Reshaping a nanobody against a DsrE family protein

A proline set in a helix, with an arginine beside it and a loop just beyond, marks the site on this DsrE family protein from Campylobacterales. All structures here were predicted, and every effect on binding was computed from those models rather than measured.

Target sequence: MKKENLLIVISTDNVDSIMKFPLLYGGVSIPRGYWKRVHIMFWGASIEVAKNNIKVQEKVQLMQKDGVEFSSCIVCAQEYNTVEVFENIGISCNHTGELLNEALQNDTVWATLTV

Starting nanobody: QVQLVESGGGSVQAGGSLRLSCAASGRTSSTYGIAWFRQAPGKERENVAVIYFRTDSTYYAESVKGRFTISRDNAKNTVYLQMNSLKPEDTAVYYCAAKADDPDSDDPFSLIWYWGQGTQVTVSS

In silico complex, binder last:
Amino acid sequence: MKKENLLIVISTDNVDSIMKFPLLYGGVSIPRGYWKRVHIMFWGASIEVAKNNIKVQEKVQLMQKDGVEFSSCIVCAQEYNTVEVFENIGISCNHTGELLNEALQNDTVWATLTV
Amino acid sequence: QVQLVESGGGSVQAGGSLRLSCAASGRTSSTYGIAWFRQAPGKERENVAVIYFRTDSTYYAESVKGRFTISRDNAKNTVYLQMNSLKPEDTAVYYCAAKADDPDSDDPFSLIWYWGQGTQVTVSS
């Protein structure tokens, strides 16, 4: 039985790496039917990139209309002063550790990737 | 190339209902999903609802959740937008669009929208 859910955790600050894989592959995954659910988390240094880079923000907003979910660790987002920007573009700032643990511990349903 | 024809637009009083239809023809086998967009005069085009065929995934804009429903009839190659509890702010030209691979991109994961011509919806108070 195939795993149905994909979690991608983004921690890199390299814009090209963010755009060329998690936002690209994640972006086709719902339309093409690769995954039933795609969730993308911004952690660490990636939070400042998502705060400051308009191309990343625009891509996130387009992907949300395809059904891709986005979140960020609220502790990290507060540290980078990004909560308002993220909430305005639909990136939920919350305690993402619970979803991360669920995905890592339930590998019959979740595939996980880190970038 | 897929071709899309919208129908079902028209004028209705606030609180009323309309059902839009998007009939697809041509290269329909390469289409991953159908969306409805709308554009009011002087405003940017807005994605209203999406349905993707392989996952049954749907999206609705917050402004229409609970009022609009997107659905598909595979036998007729048609996607519908049922619009209930219509408000004057729903007045716009409504477009259906098909999402498919971008044939002009070197990127294997590039997708593009193919657009219909649009149908007018007018909601009067």
């Amino acid at each position: 039985m195939k795993k149905e859910n994909l979690l991608i955790v983004i921690s890199t600050d390299n814009v090209d790496s963010i755009m060329k894989f998690p936002l690209l592959y994640g972006g086709v995954s719902i339309p093409r039917g690769y995954w039933k659910r795609v969730h993308i988390m911004f952690w660490g240094a990636s939070i400042e990139v998502a705060k400051n880079n308009i191309k990343v923000q625009e891509k996130v907003q387009l992907m949300q209309k395809d059904g891709v979910e986005f979140s960020s660790c609220i502790v990290c987002a507060q540290e980078y002063n990004t909560v308002e920007v993220f909430e305005n573009i639909g990136i939920s700032c919350n305690h993402t550790g619970e979803l991360l643990n669920e995905a890592l511990q339930n590998d019959t349903v979740w595939a996980t990737l880190t970038v | 190339q897929v071709q899309l024809v919208e129908s079902g637009g028209g004028s209705v009083q606030a609180g009323g209902s309309l059902r839009l239809s998007c009939a697809a023809s041509g290269r329909t086998s390469s289409t991953y999903g159908i969306a409805w967009f709308r554009q009011a005069p002087g405003k940017e085009r807005e994605n209203v609802a999406v349905i993707y065929f392989r996952t049954d995934s749907t999206y609705y804009a917050e402004s229409v959740k609970g009022r609009f429903t997107i659905s598909r009839d595979n036998a007729k190659n048609t996607v519908y937008l049922q619009m209930n509890s219509l408000k004057p702010e729903d007045t716009a030209v409504y477009y259906c669009a098909a999402k498919a691979d971008d044939p002009d991109s070197d990127d294997p994961f590039s997708l593009i929208w193919y657009w219909g011509q649009g149908t007018q919806v007018t909601v009067s108070s």

Numbering runs sequentially along each chain, not by an antibody scheme. The nanobody's Tyr32 and Tyr52 lay against the target's Pro31, while its Asp101 and the backbone of its Pro108 held the target's Arg32. Each step swapped nanobody residues in the template, meaning the best design so far, and was compared with it.

The first step combined p.Gly33Asn, p.Arg54Gly and p.Ala100Val, and computed binding fell sharply. The nanobody's Arg54 had touched the target's Arg32 and Gly33, while its own Gly33 and Ala100 had no stable contacts. The variant could not be placed reliably, and no single swap could be blamed.

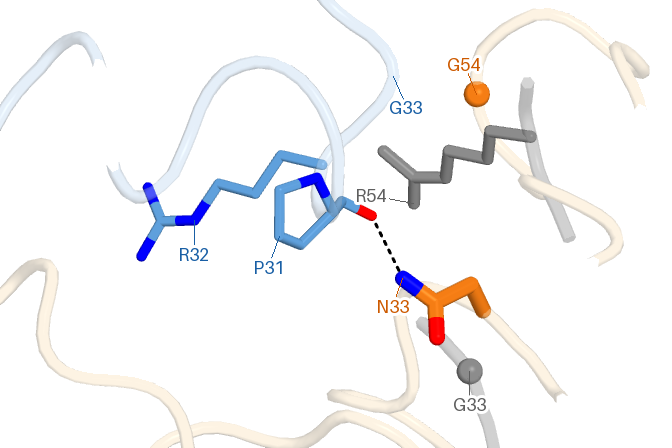
The swaps p.Arg54Gly and p.Gly33Asn near target Pro31, Arg32 and Gly33, with old side chains gray, new ones orange and target residues blue. Dashes in these pictures mark polar contacts in a single prediction; the discussion ignores those that don't recur across predictions.

Next came p.Thr55Tyr in CDR2, which was predicted to be helpful. Threonine had reached only the target's Gly33, whereas tyrosine also covered Trp35 and Lys36. A broad ring probably suited this loop by lying against the tryptophan and the lysine's hydrocarbon stem. The nanobody's Tyr52 also gained the target's Ile30, although Arg54 lost its hydrogen bond to the target's Arg32 backbone. This design became the template.

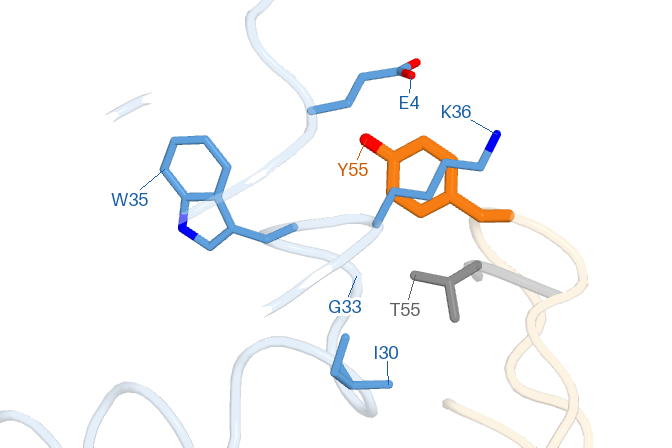
The swap p.Thr55Tyr beside target Gly33, Trp35 and Lys36.

At the same position, p.Tyr55Leu lowered predicted affinity. Leucine kept the target's Gly33 and Lys36 but missed Trp35, suggesting that a shorter hydrophobic group could not replace the ring's reach. Tyrosine stayed.

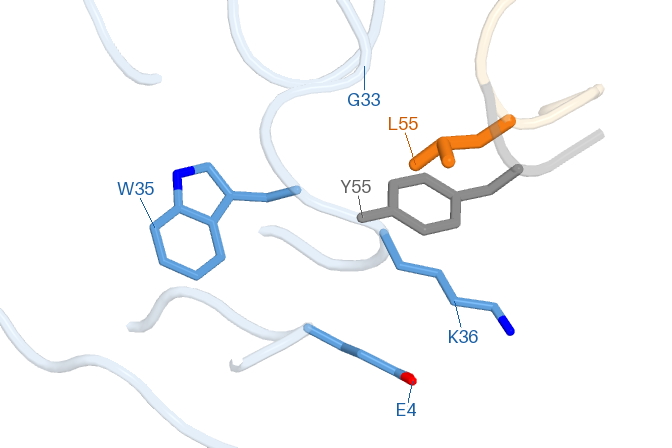
The swap p.Tyr55Leu beside target Gly33, Trp35 and Lys36.

The swap p.Arg54Pro gave a poorer predicted binder. Proline touched the target's Gly33 as arginine had, but other contacts shifted. The nanobody's Tyr55 left Gly33 for Glu4, Ser57 hydrogen-bonded to the Lys36 backbone, and Lys99 and Leu111 lost Pro31 and Val28, respectively. Proline's rigid backbone may have changed how the nanobody sat.

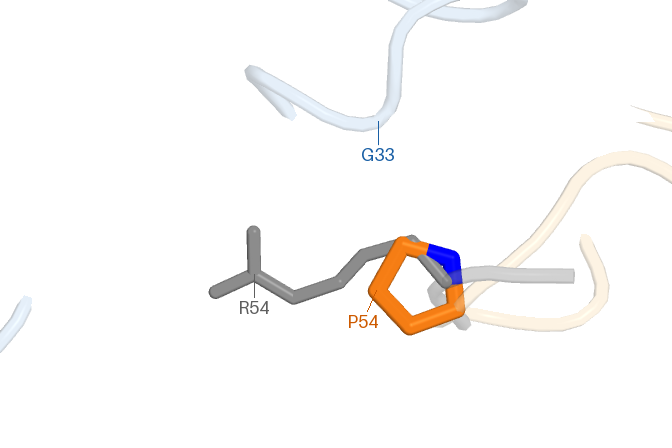
The swap p.Arg54Pro next to target Gly33.

With p.Tyr52Thr, computed binding went far down. Tyrosine had rested against the target's Ile30, Pro31 and Asp66 and hydrogen-bonded to that aspartate. Threonine has a hydroxyl too, but was probably too short to span these residues, and no dependable complex emerged.

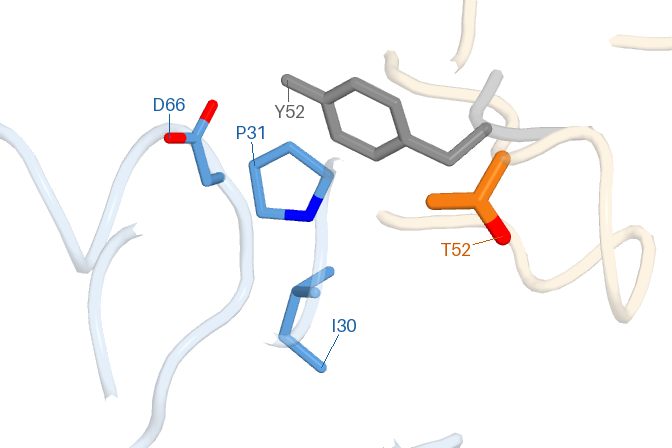
The swap p.Tyr52Thr among target Ile30, Pro31 and Asp66.

The swap p.Tyr59Asp was predicted to be harmful. The ring had leaned on the target's Lys65, whereas aspartate only grazed Gln64 and Lys65. A negative charge might seem to suit a lysine, but it apparently did not make up for the lost surface.

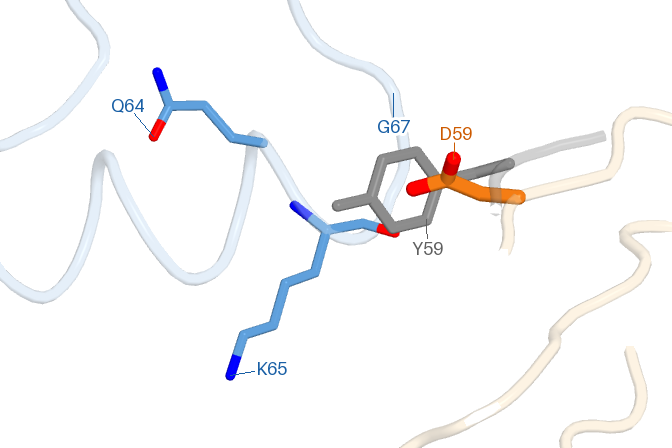
The swap p.Tyr59Asp near target Gln64 and Lys65.

In CDR3, p.Leu111Ile produced what was expected to be a weaker binder. Both isomers touched the target's Val28 and Pro31, so the contacts did not explain the difference. Branching nearer the backbone may have fitted less comfortably.

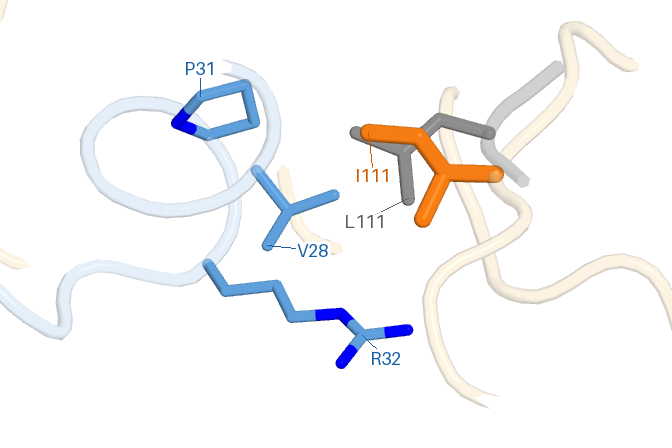
The swap p.Leu111Ile against target Val28 and Pro31.

Together, p.Tyr52Ile, p.Tyr55Trp and p.Tyr59Asp left predicted affinity much lower. Ile52 only brushed the target and lost the hydrogen bond to its Asp66, while Asp59 made no lasting contact. Trp55 covered the target's loop, reached Glu4 and hydrogen-bonded to the Gly33 backbone, but its own effect could not be separated from the accompanying losses.

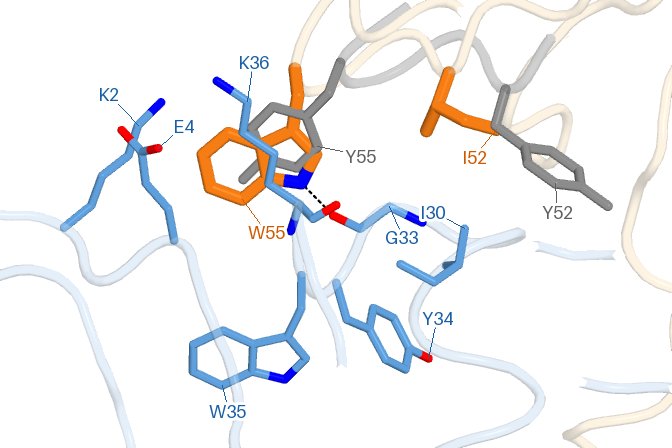
The swaps p.Tyr55Trp and p.Tyr52Ile with target Glu4, Ile30, Gly33, Trp35 and Lys36.

Another step joined p.Tyr52Phe, p.Tyr55Gln and p.Asp101Asn, and computed binding went down. Phe52 kept tyrosine's neighbours but lacked a hydroxyl for the target's Asp66. Gln55 hydrogen-bonded to the target's Gly33 backbone but missed Trp35, and Asn101 reduced the salt bridge with Arg32 to a hydrogen bond. The nanobody's Arg54 shifted from Gly33 back to Arg32. Any of the swaps could have contributed.

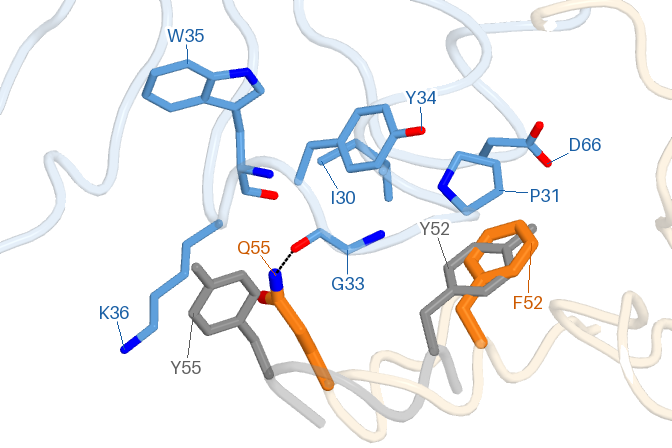
The swaps p.Tyr55Gln and p.Tyr52Phe with target Ile30, Pro31, Gly33, Trp35, Lys36 and Asp66.

The combination of p.Arg54Ser, p.Tyr55Ser and p.Tyr59Gln was a poorer predicted binder. Ser54 hardly reached the target, Ser55 lost its hold on the loop, and Gln59 met the target's Asp66 and Gly67 instead of Lys65. Smaller polar side chains probably covered too little surface, though their individual costs were unresolved.

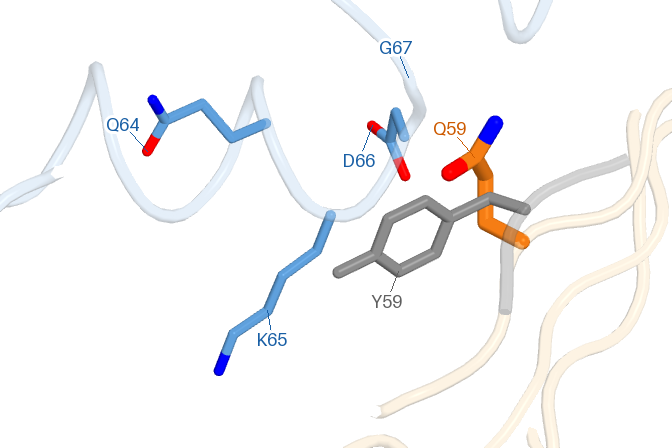
The swap p.Tyr59Gln near target Gln64, Lys65, Asp66 and Gly67.

The swap p.Lys99Val was predicted to be harmless, with about the same result as the template. Lysine had touched the target's Pro31 and formed a salt bridge with Asp66. Valine did neither, while the nanobody's Leu111 picked up Arg32. The salt bridge thus appeared dispensable, perhaps because pairing charges also costs them their water. The template kept lysine.

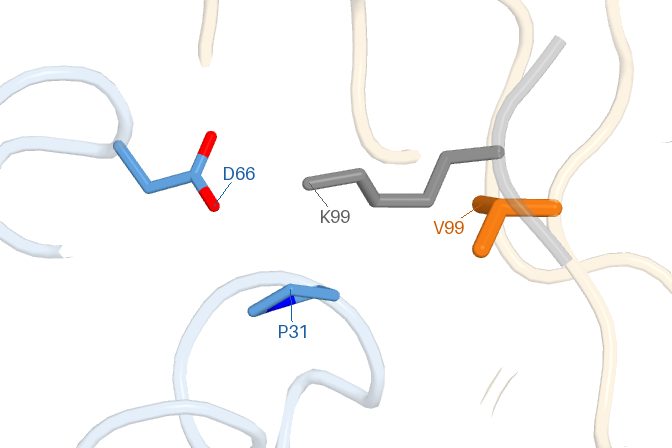
The swap p.Lys99Val near target Pro31 and Asp66.

After p.Asp107Ser, computed binding was essentially unchanged. Aspartate had only skimmed the target's Leu24 and serine made no persistent contact, as expected for a peripheral position. This swap was not carried forward.

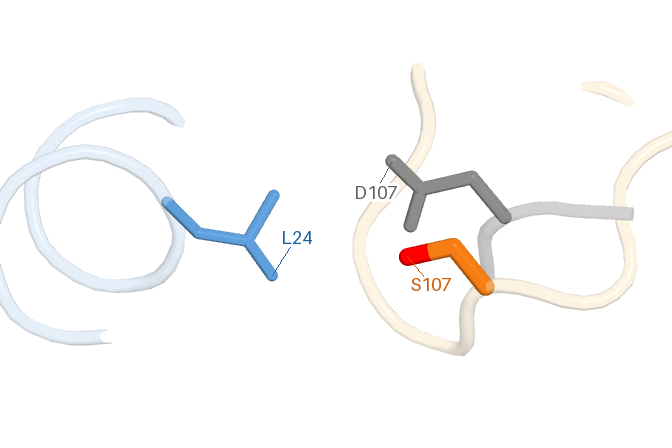
The swap p.Asp107Ser near target Leu24.

The swap p.Tyr52Asp was predicted to be very harmful. The model found no trustworthy binding position. Aspartate removed the ring that had covered the target's Ile30 and Pro31, and would presumably have brought a like charge toward Asp66.

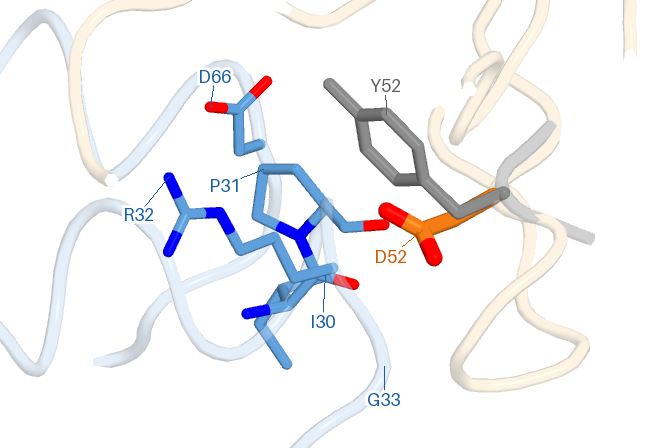
The swap p.Tyr52Asp, with the variant laid onto the earlier design's pose, near target Ile30, Pro31 and Asp66.

With p.Tyr52Met, the nanobody was expected to be a far weaker binder. Its placement was again uncertain. Methionine is long and hydrophobic, but offered neither a flat face for the target's Pro31 nor a hydroxyl for Asp66, so hydrophobicity alone seemed insufficient.

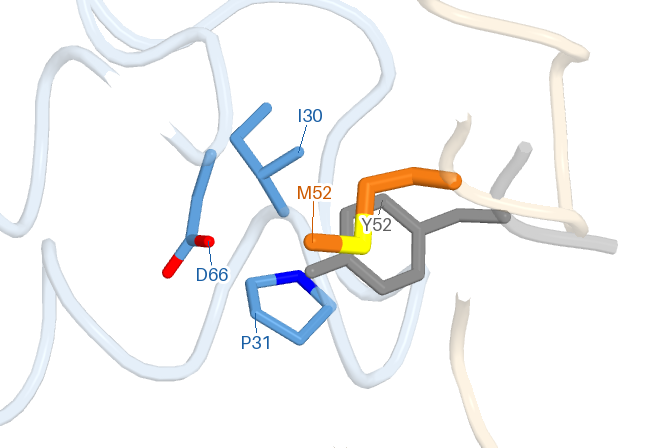
The swap p.Tyr52Met among target Ile30, Pro31 and Asp66.

The swap p.Lys99Arg raised predicted affinity. Yet arginine made only glancing contact with the target's Pro31 and did not keep lysine's salt bridge to Asp66. That agreed with the valine result in making the bridge look optional, but the contacts left the gain unexplained. Arg99 joined Tyr55 in the template.

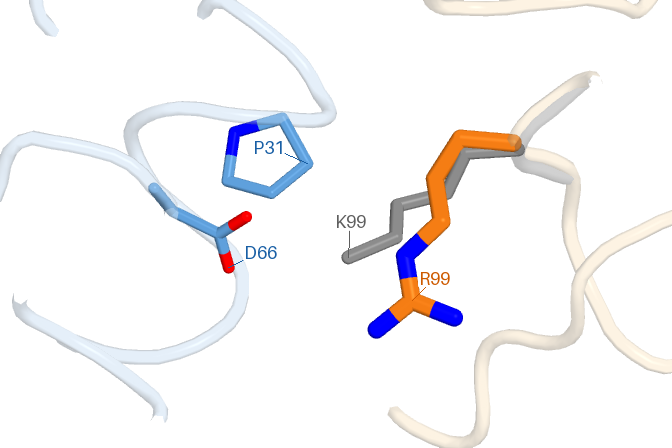
The swap p.Lys99Arg near target Pro31 and Asp66.

With p.Phe109Ile, computed binding dropped. Isoleucine retained the target's Leu24 and Val28 and even added Arg32. Touching more residues need not mean a closer fit, and the flat ring may have covered this hydrophobic helix face better.

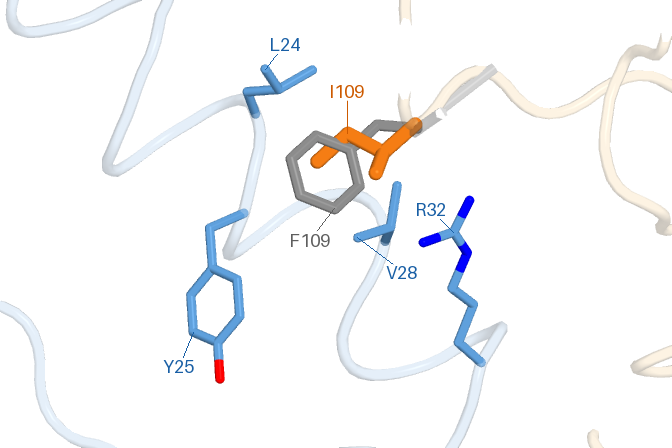
The swap p.Phe109Ile against target Leu24, Val28 and Arg32.

Made together, p.Thr31Ile, p.Asp56Gly and p.Ser57Val gave a better predicted binder. The nanobody's positions 31 and 56 had no stable target contact before or after. Ser57 had grazed the target's Lys36, whereas Val57 settled against Ile30. That hydrophobic pairing was a plausible source of the gain, but it was never tested alone. All three swaps entered the template.

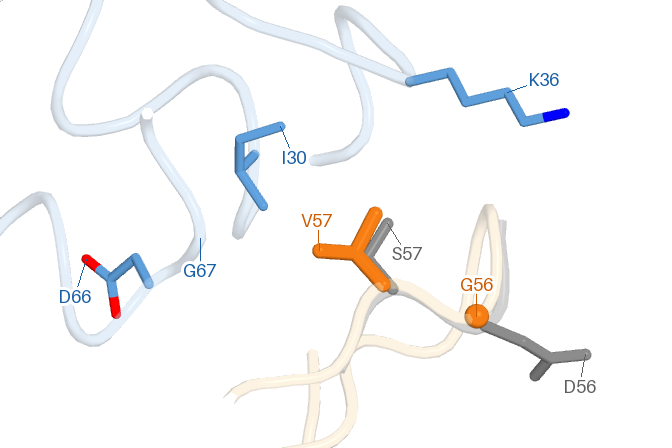
The swaps p.Ser57Val and p.Asp56Gly near target Ile30 and Lys36.

Under p.Tyr52Gly, predicted affinity was far lower. Glycine gave up the contacts with the target's Ile30, Pro31 and Asp66. The nanobody's Arg54 gained a hydrogen bond to the target's Gly33 backbone and Arg99 a salt bridge with Asp66, but these evidently could not replace the tyrosine.

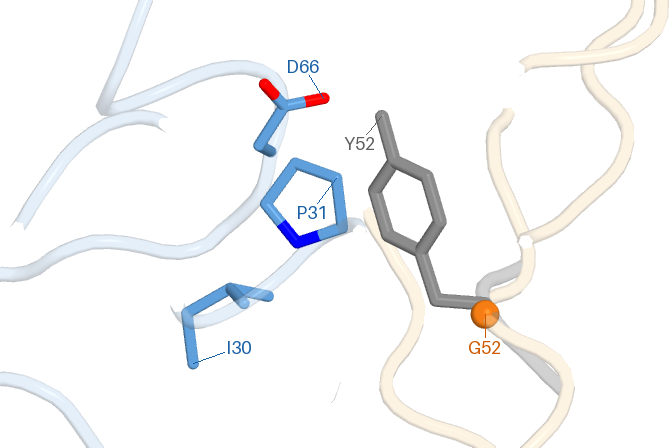
The swap p.Tyr52Gly among target Ile30, Pro31 and Asp66.

The best design overall carried p.Thr31Ile, p.Thr55Tyr, p.Asp56Gly, p.Ser57Val and p.Lys99Arg. It was a far better predicted binder than the start, with a confidently modelled interface.

Final nanobody: QVQLVESGGGSVQAGGSLRLSCAASGRTSSIYGIAWFRQAPGKERENVAVIYFRYGVTYYAESVKGRFTISRDNAKNTVYLQMNSLKPEDTAVYYCAARADDPDSDDPFSLIWYWGQGTQVTVSS

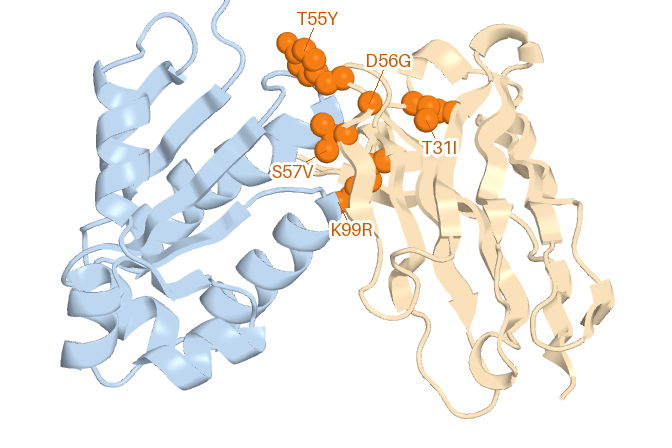
The whole final complex, with the target pale blue, the nanobody pale orange and side chains that differ from the start as orange spheres.

Above all, the predictions favored tyrosine at nanobody position 52, with its ring against the target's Ile30 and Pro31 and its hydroxyl at Asp66. They also favored Tyr55 over the target's Trp35 and Lys36, Tyr59 along Gln64 and Lys65, and Phe109 and Leu111 on the hydrophobic patch of Leu24, Val28 and Pro31. Hydrophobic Val57 beside the target's Ile30 was supported only as part of a group. The nanobody's Tyr32, Asp101 and Pro108 backbone still held the target's Arg32, though none was tested alone. Arginine was preferred at position 99 without needing a salt bridge, and position 107 tolerated serine.

The predictions argued against trading the interface's aromatic rings for small, acidic or aliphatic side chains, and against isoleucine at 111. Proline at 54 was also disfavored, although the retained Arg54 sat near the like charge of the target's Lys2. Broad, well-fitted side chains generally fared best in these models, and an added hydrogen bond or salt bridge did not make up for losing them.